# Designing a minibinder for a bacterial heavy metal transporter

The target, a bacterial heavy metal transporter: MESVTLRVPNISCGHCVKTIQRVVLDEVPGVATVSGDHETKTVTITFDAPATLDAIVATMTEWNYAPDR

The starting binder: SERLAREFVEDLVEYARAAGGPAAREVENIGDIIMRLIAEGRVTRDVLKKANQLAHLLAMMLMGPESPEERRRLRREIEDAADDLMDEVDRLQ

Modelled complex:
């Protein structure tokens, strides 16, 4: 189980975090949890195979929530 | 997935009702059209992205813009996003 915390500049409200949770959990197999904090503009994601960080970032980017690398 | 699509539309309509104003009825009508497209298996990823963008802007409006300038900018962005969504939905009807 890997864990990563990403800064996401486009997060501005709780809806943003909700969206990221929905799309990542629905579209990236192997993601276990997604939590976020819209005040710090961060999300924390836990995952195992087959999920990869690249797949998580690609999905978030497609939905206009590209994280800082 | 169809469930994900329904959730996006539900949020969109909820935020429009809460924000009120002249566009709320139009957004509800757009929501009804999108729900029909979902049931027919015709909704696209582009429609969902545009719906989420509109929902995001409405959610920001509900938080209360920090200044009159921010409120005007957000209002323009909401209008543009609603037009963009309606154009995309119309292509599918």
């Amino acid at each position: 189980m890997e864990s990563v915390t990403l800064r996401v500049p486009n997060i501005s409200c709780g809806h943003c975090v909700k969206t990221i949770q929905r799309v990542v959990l629905d579209e990236v197999p192997g993601v276990a949890t997604v939590s976020g904090d819209h005040e710090t503009k961060t999300v924390t994601i836990t995952f195992d195979a087959p999920a990869t960080l690249d797949a998580i970032v690609a999905t978030m980017t497609e939905w206009n929530y590209a994280p800082d690398r | 997935s169809e469930r994900l699509a329904r959730e996006f539309v539900e949020d969109l309509v909820e935020y429009a009702r809460a924000a009120g104003g002249p566009a709320a009825r139009e957004v509800e009508n757009i929501g009804d059209i999108i729900m029909r497209l979902i049931a027919e298996g015709r909704v696209t990823r582009d429609v969902l992205k545009k719906a989420n963008q509109l929902a995001h802007l409405l959610a920001m409006m509900l938080m209360g813009p920090e200044s009159p300038e921010e409120r005007r900018r957000l209002r323009r962005e909401i209008e543009d996003a609603a037009d963009d969504l309606m154009d995309e939905v119309d292509r599918l009807q």

None of these binders has been made or tested, so every structure and binding effect is a computed prediction.

## Across from the target's H15 and R22

The first candidate is L4→M + N52→H. Binder L4, in helix 1, rests on target R22 and D26, while N52, in helix 3, hydrogen-bonds to target H15 and T19. Is this a weaker or stronger partner? Apparently neither: predicted binding is about the same, and the start remains the working design. M4 also reaches target V23, and H52 keeps the T19 bond but trades H15 for Y65. Different contacts need not be better ones.

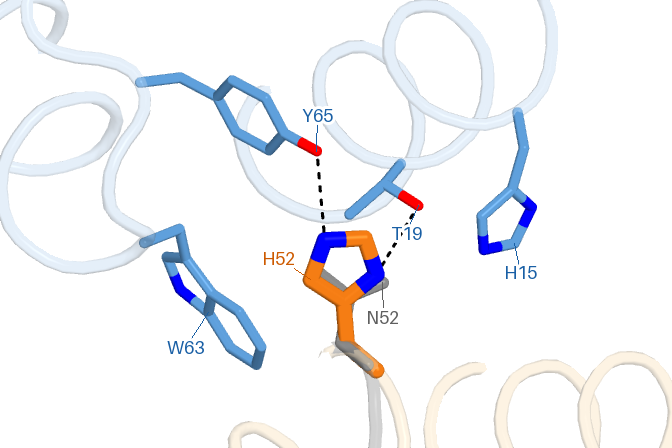
N52→H near target H15, T19, W63 and Y65, with the old side chain gray, the new one orange and target residues blue. Each close-up shows one of several predicted models, with close polar atoms joined by dashes; the text counts only contacts that most of the models share.

In helix 3, binder H56 only grazes the target's N10, S12, C13, H15, C16 and Y65. Is it true that H56→N would impair recognition? Not true; predicted recognition stays steady, and H56 is retained. The smaller asparagine brushes much the same patch, so there was probably little to lose.

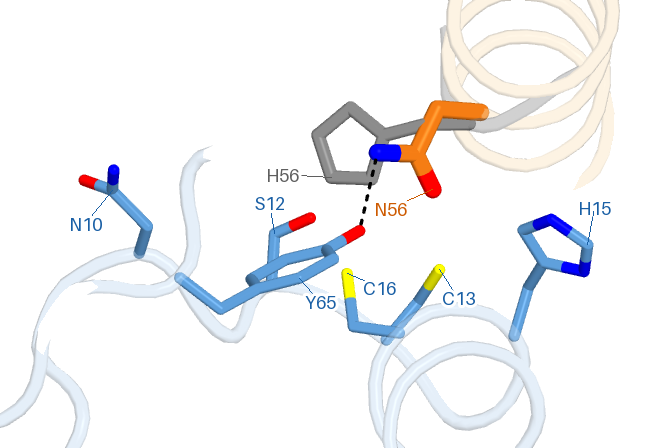
H56→N beside target S12, C13, H15, C16 and Y65.

Binder D11, in helix 1, forms salt bridges with target K18 and R22. With D11→T, does binding go up, down or stay flat? Flat, in the prediction, so D11 stays. Threonine gives up the charge but hydrogen-bonds to R22, which suggests that a neutral polar group can serve here.

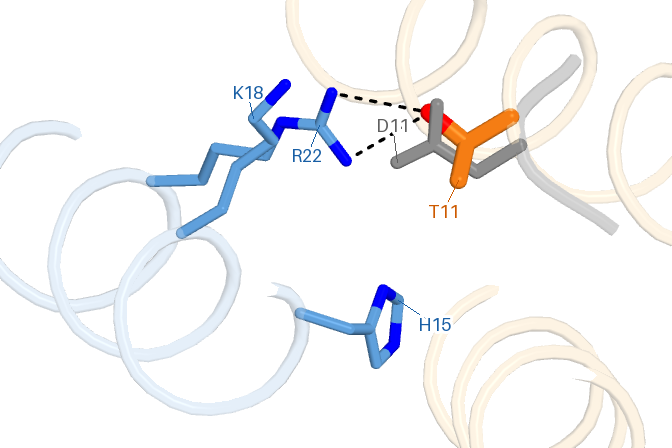
D11→T with target H15, K18 and R22.

## Around the target's T19 and W63

L48→F + N52→S changes helix 3, where binder L48 leans on target W63 and N52 bonds to H15 and T19. Weaker or stronger? Weaker, the prediction says, and the pair is dropped. No reliable bound arrangement emerges. Phenylalanine may crowd W63, or serine may be too short to reach asparagine's partners, but the effects cannot be separated.

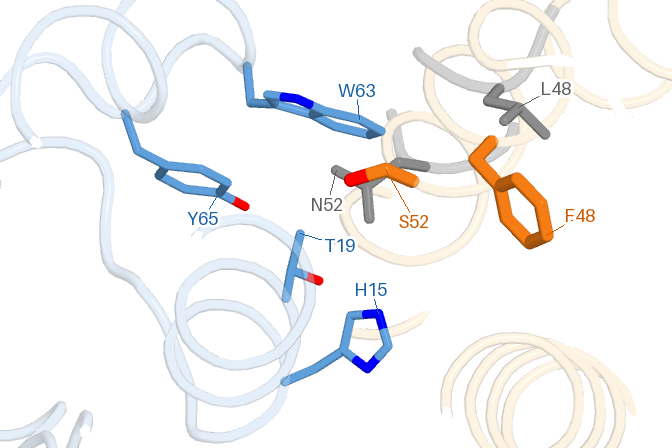
L48→F + N52→S with target H15, T19, W63 and Y65.

Binder F8, in helix 1, sits against target T19, V23 and W63. Would F8→I impair recognition? No; predicted recognition improves greatly, and this becomes the working design. I8 packs only on W63, while binder L4 now reaches target V23 and binder S1 adds a backbone hydrogen bond to target D26. A compact hydrophobic side chain may let helix 1 settle more comfortably than the ring does, even though it touches less.

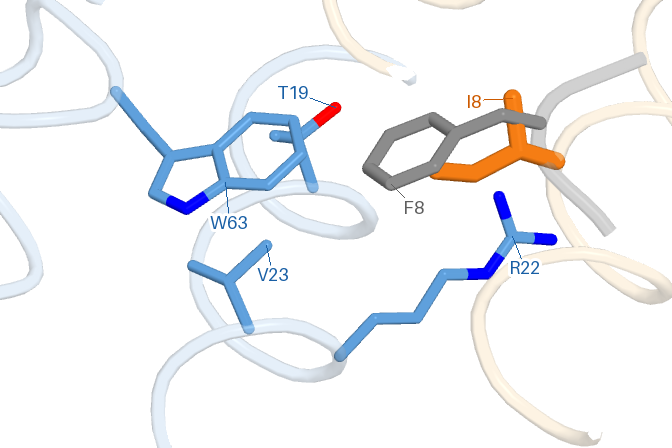
F8→I with target T19, R22, V23 and W63.

N52→I replaces the binder amide that hydrogen-bonds to target H15 and T19. Up, down or flat? Far down, by prediction, so N52 stays. Isoleucine packs on T19 and W63, but its side chain cannot hydrogen-bond. Binder I8 also loses W63, and S1 loses its backbone bond. Added hydrophobic contact seems a poor substitute for satisfying these polar target groups.

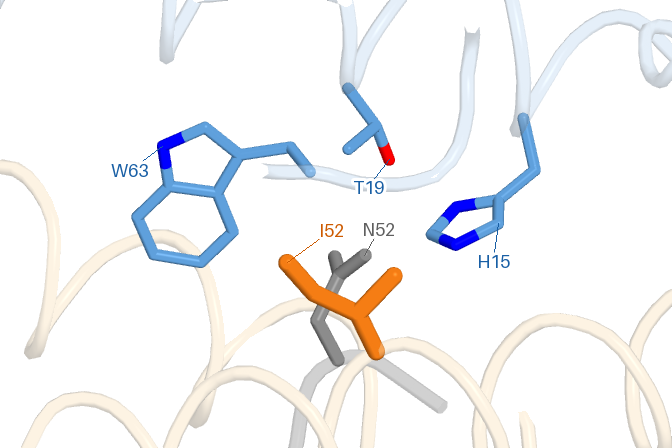
N52→I with target H15, T19 and W63.

In K49→G + N52→M, the original K49 of helix 3 forms a salt bridge with target E62 and lies against W63, while N52 bonds to H15 and T19. Is the candidate weaker or stronger? Much weaker, as modelled, and it is set aside. Its placement on the target is uncertain. Both replacements remove polar groups and glycine can destabilize a helix, so either could be responsible.

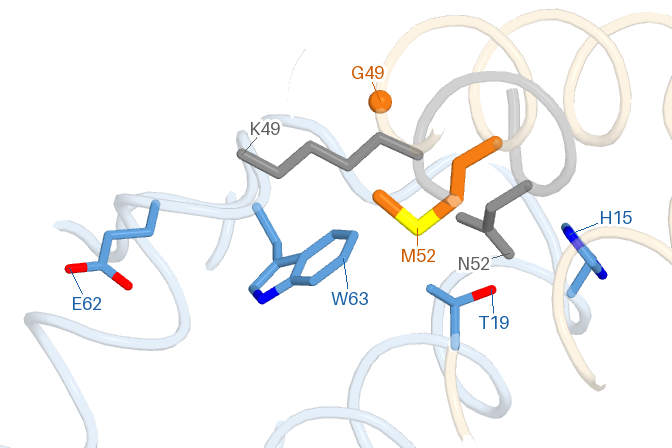
K49→G + N52→M with target H15, T19, E62 and W63.

R45→N + L48→K + N52→Q runs along helix 3. Binder R45 pairs with target E27 and E62, L48 now only skims W63, and N52 bonds to H15 and T19. Is it true that recognition would suffer? True; it is predicted to suffer badly, and nothing is kept. Q52 preserves those hydrogen bonds and adds R22, while K48 still skims W63. However, N45 scarcely reaches E62, and binder E7 loses its salt bridge to target R22. The missing charge pairs are a plausible cause, though no replacement is isolated.

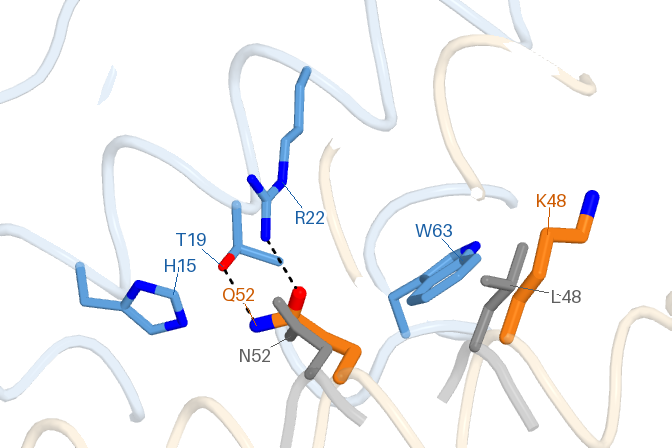
L48→K + N52→Q with target H15, T19, R22 and W63.

## Helix 1 and its neighbors

L4→H + I8→W + D11→F alters one face of helix 1. Binder L4 touches target R22, V23 and D26, I8 touches W63, and D11 pairs with K18 and R22. Does binding rise, fall or hold? It falls sharply in the prediction, and the candidate is discarded. There is no trustworthy docked structure to inspect. So many rings may overfill this face, consistent with isoleucine outperforming phenylalanine at position 8.

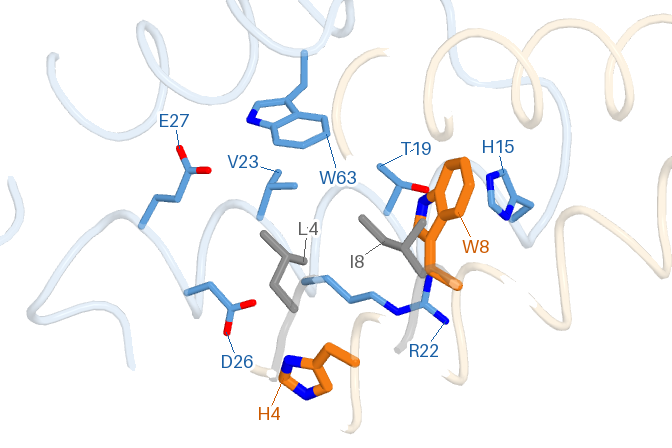
L4→H + I8→W with target T19, R22, V23, D26 and W63.

Now take L4→F + L48→T + A59→N. Binder L4 rests on target R22, V23 and D26, while in helix 3 L48 grazes W63 and A59 packs on H15. A weaker or stronger partner? Far weaker, by computation, so the working design stands. F4 extends to W63, which I8 no longer packs against. T48 remains marginal, and N59 only brushes C13 and H15. The ring may displace I8, although the lost packing at position 59 could matter too.

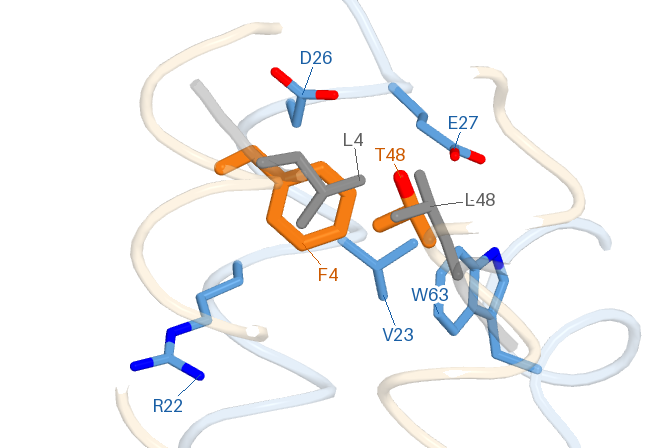
L4→F + L48→T with target R22, V23, D26, E27 and W63.

E7→R + I8→Y + A19→L lies wholly in helix 1. Binder E7 pairs with target R22, I8 packs on W63, and A19 has no steady target contact. Would this impair recognition? Yes, the predicted impairment is severe, and the candidate is dropped. R7 loses the salt bridge, Y8 packs on R22 and W63, and L19 stays uninvolved. Binder S1 lets go of target D26, and L4 of V23. A ring at position 8 may again hold the helix off, and a positive charge near R22 is unlikely to help.

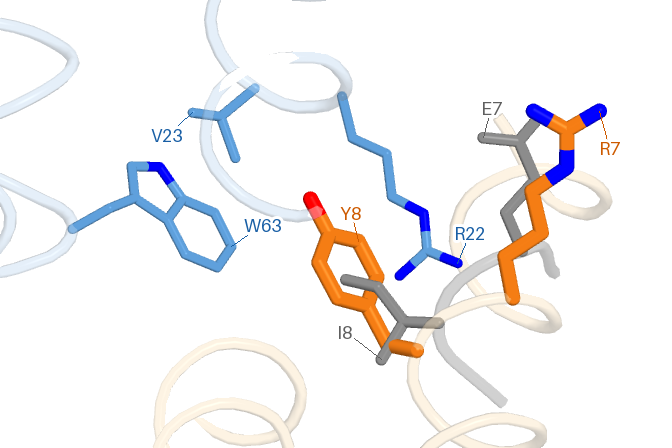
E7→R + I8→Y with target R22, V23 and W63.

## Along helix 3

K49→A + N52→L replaces the binder lysine that meets target E62 and W63, and the asparagine bonded to H15 and T19. Up, down or flat? Steeply down, according to the prediction, and neither is kept. The binder finds no dependable position. Alanine suits helices, so lost polar contacts are a likelier common explanation than glycine's flexibility for the results at positions 49 and 52.

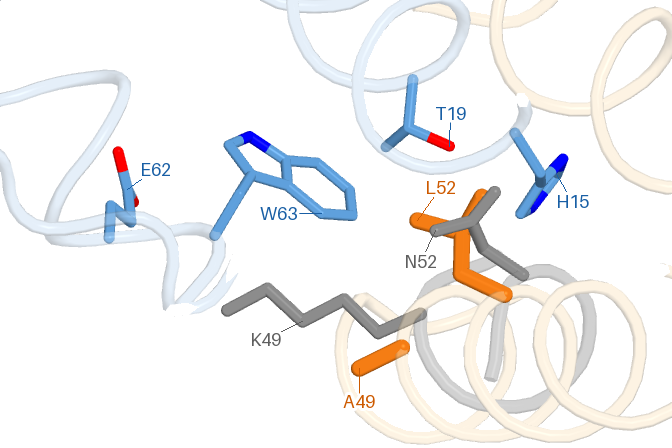
K49→A + N52→L with target H15, T19, E62 and W63.

Consider R45→E + A55→R, where binder R45 bridges target E27 and E62 and A55 lightly touches H15. Weaker or stronger? Much weaker, the modelling suggests, so both are left behind. E45 packs on W63 but lies near the like-charged E27, and R55 hydrogen-bonds to T19. The binder shifts, bringing its R3 near target R22 and breaking the bonds from S1 to D26. Charge repulsion is a reasonable suspect, though the bulk of R55 may contribute.

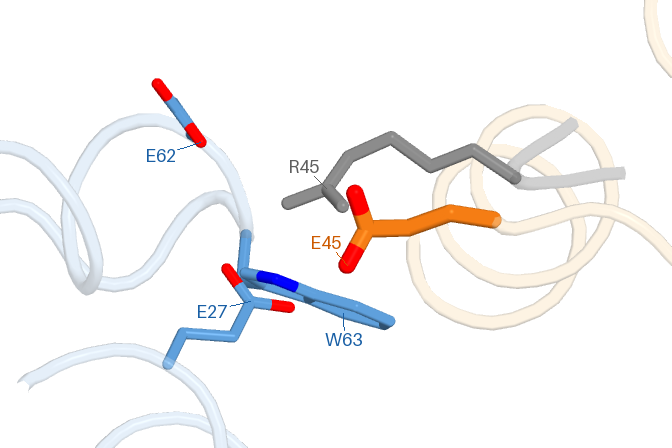
R45→E with target E27, E62 and W63.

In N52→D + M60→L, binder N52 starts out bonded to target H15 and T19, and M60 barely reaches S12. Is it true that recognition would be impaired? Not true; predicted recognition improves, and this is the new working design. D52 keeps those hydrogen bonds, packs on T19 and forms a salt bridge with target R22, which binder E7 gives up. L60 packs on target C13. Aspartate offers asparagine's shape with a complementary charge, and leucine suits a cysteine's fairly nonpolar surface, but either or both could explain the gain.

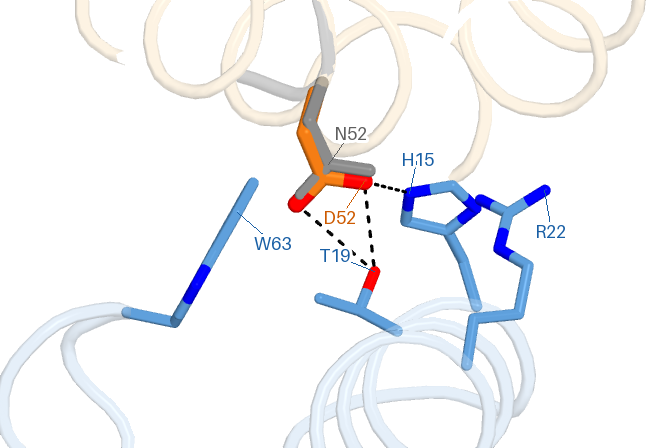
N52→D with target H15, T19, R22 and W63.

E26→K + H56→M + E88→D spans three helices. Binder E26 in helix 2 and E88 in helix 4 have no steady target contacts, while H56 skims the patch around target C13 and H15. Up, down or flat? Predicted binding goes up, and all three replacements enter the working design. M56 packs on H15 and binder K49 adds packing on target E62, although binder M63 leaves C13. K26 and D88 still make no lasting contact. Flexible methionine may fit H15 better, but indirect effects of the other replacements cannot be excluded.

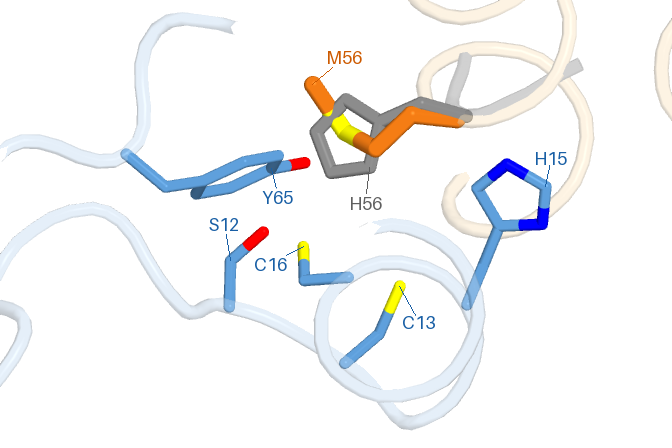
H56→M beside target S12, C13, H15, C16 and Y65.

## Helices 2 and 4

Binder R75, in helix 4, has no steady contact with the target. Does R75→E make a weaker or stronger partner? Apparently neither in the prediction, so R75 stays. E75 is equally uninvolved, probably too distant for the charge reversal to matter.

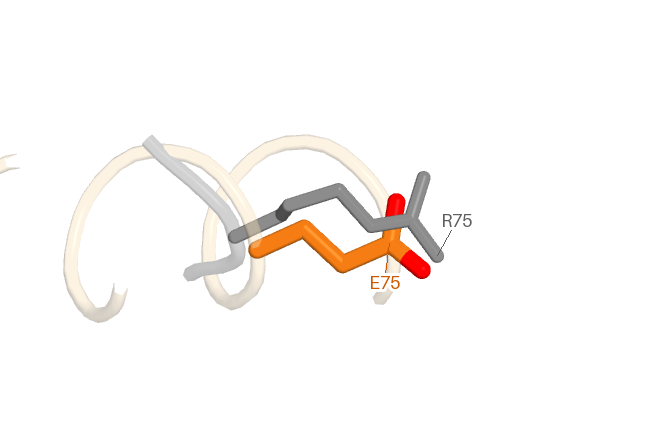
R75→E, with no target residue close enough to draw.

Binder N29, in helix 2, also lacks a lasting contact. Would N29→R impair recognition? No; computed recognition holds steady, and the replacement is not adopted. R29 does not engage the target, and binder M63 regains target C13 without evident benefit.

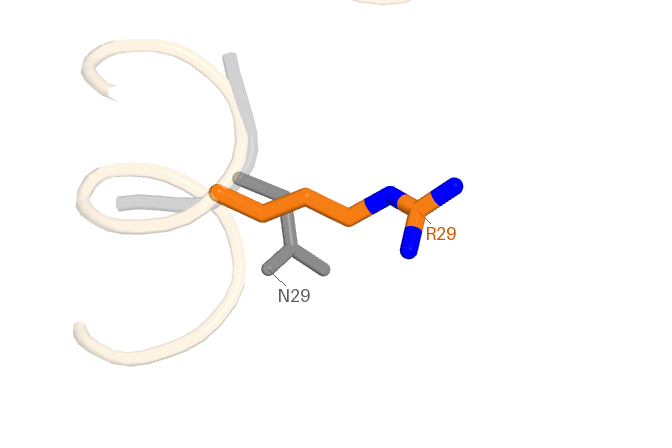
N29→R, with no target residue nearby to show.

A23→V enlarges a binder residue in helix 2 that does not steadily touch the target. Up, down or flat? Flat, as predicted, and A23 remains. Valine makes no contact either, so its extra bulk seems to be accommodated away from the interface.

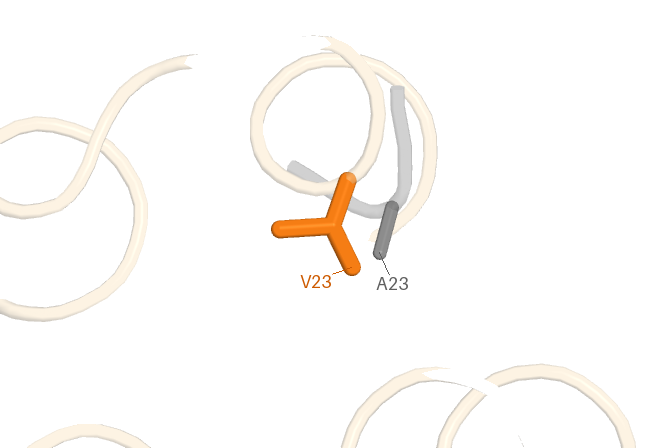
A23→V, with no target residue in drawing range.

A23→V + V43→A + R75→E combines binder positions in helix 2, a loop and helix 4, none in steady contact with the target. Weaker or stronger? Neither, it appears: modelled binding is about level, and the working design is unchanged. The new side chains also stay clear of the target, which probably explains the lack of effect.

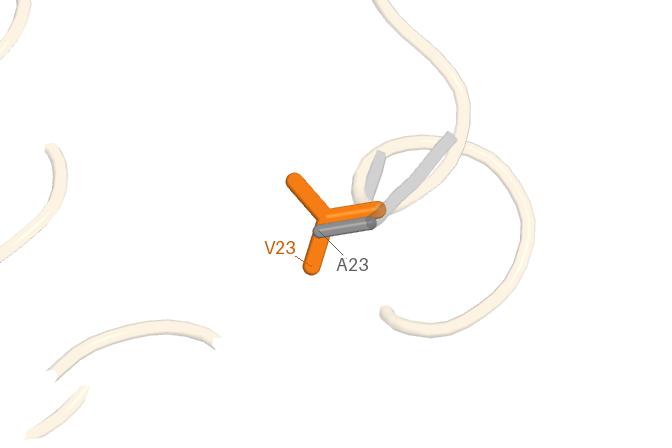
A23→V, shown without target residues because none is close enough.

## What the target wants from a binder

The best design carries F8→I + E26→K + N52→D + H56→M + M60→L + E88→D. It is predicted to bind far better than the start, with a confidently modelled interface.

Its sequence: SERLAREIVEDLVEYARAAGGPAARKVENIGDIIMRLIAEGRVTRDVLKKADQLAMLLALMLMGPESPEERRRLRREIEDAADDLMDDVDRLQ

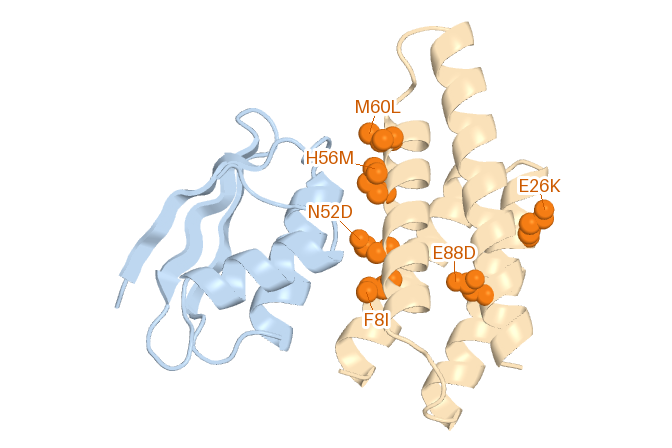
The final complex, with the target pale blue, the binder pale orange and side chains that differ from the start as orange spheres.

On binder helix 1, the predictions favor compact hydrophobic side chains: I8 against target W63, the clearest single gain, and L4 against R22, V23 and D26. Nearby, binder S1 hydrogen-bonds to target D26, and binder Y15, never varied, meets target H15. Binder D11 pairs with target K18 and R22, though threonine does about as well.

On helix 3, they favor positive R45 and K49 facing the target's acidic E27 and E62. Position 52 suits a polar side chain that bonds to target T19 and H15, with aspartate also pairing with R22. Hydrophobic M56 and L60 cover target H15 and C13. The evidence for most of these comes from combined replacements.

The predictions argue against aromatic rings at position 8, hydrophobic residues at 52, and removing or reversing the positive charges at 45 and 49. Replacements made only away from the interface offer no clear predicted gain.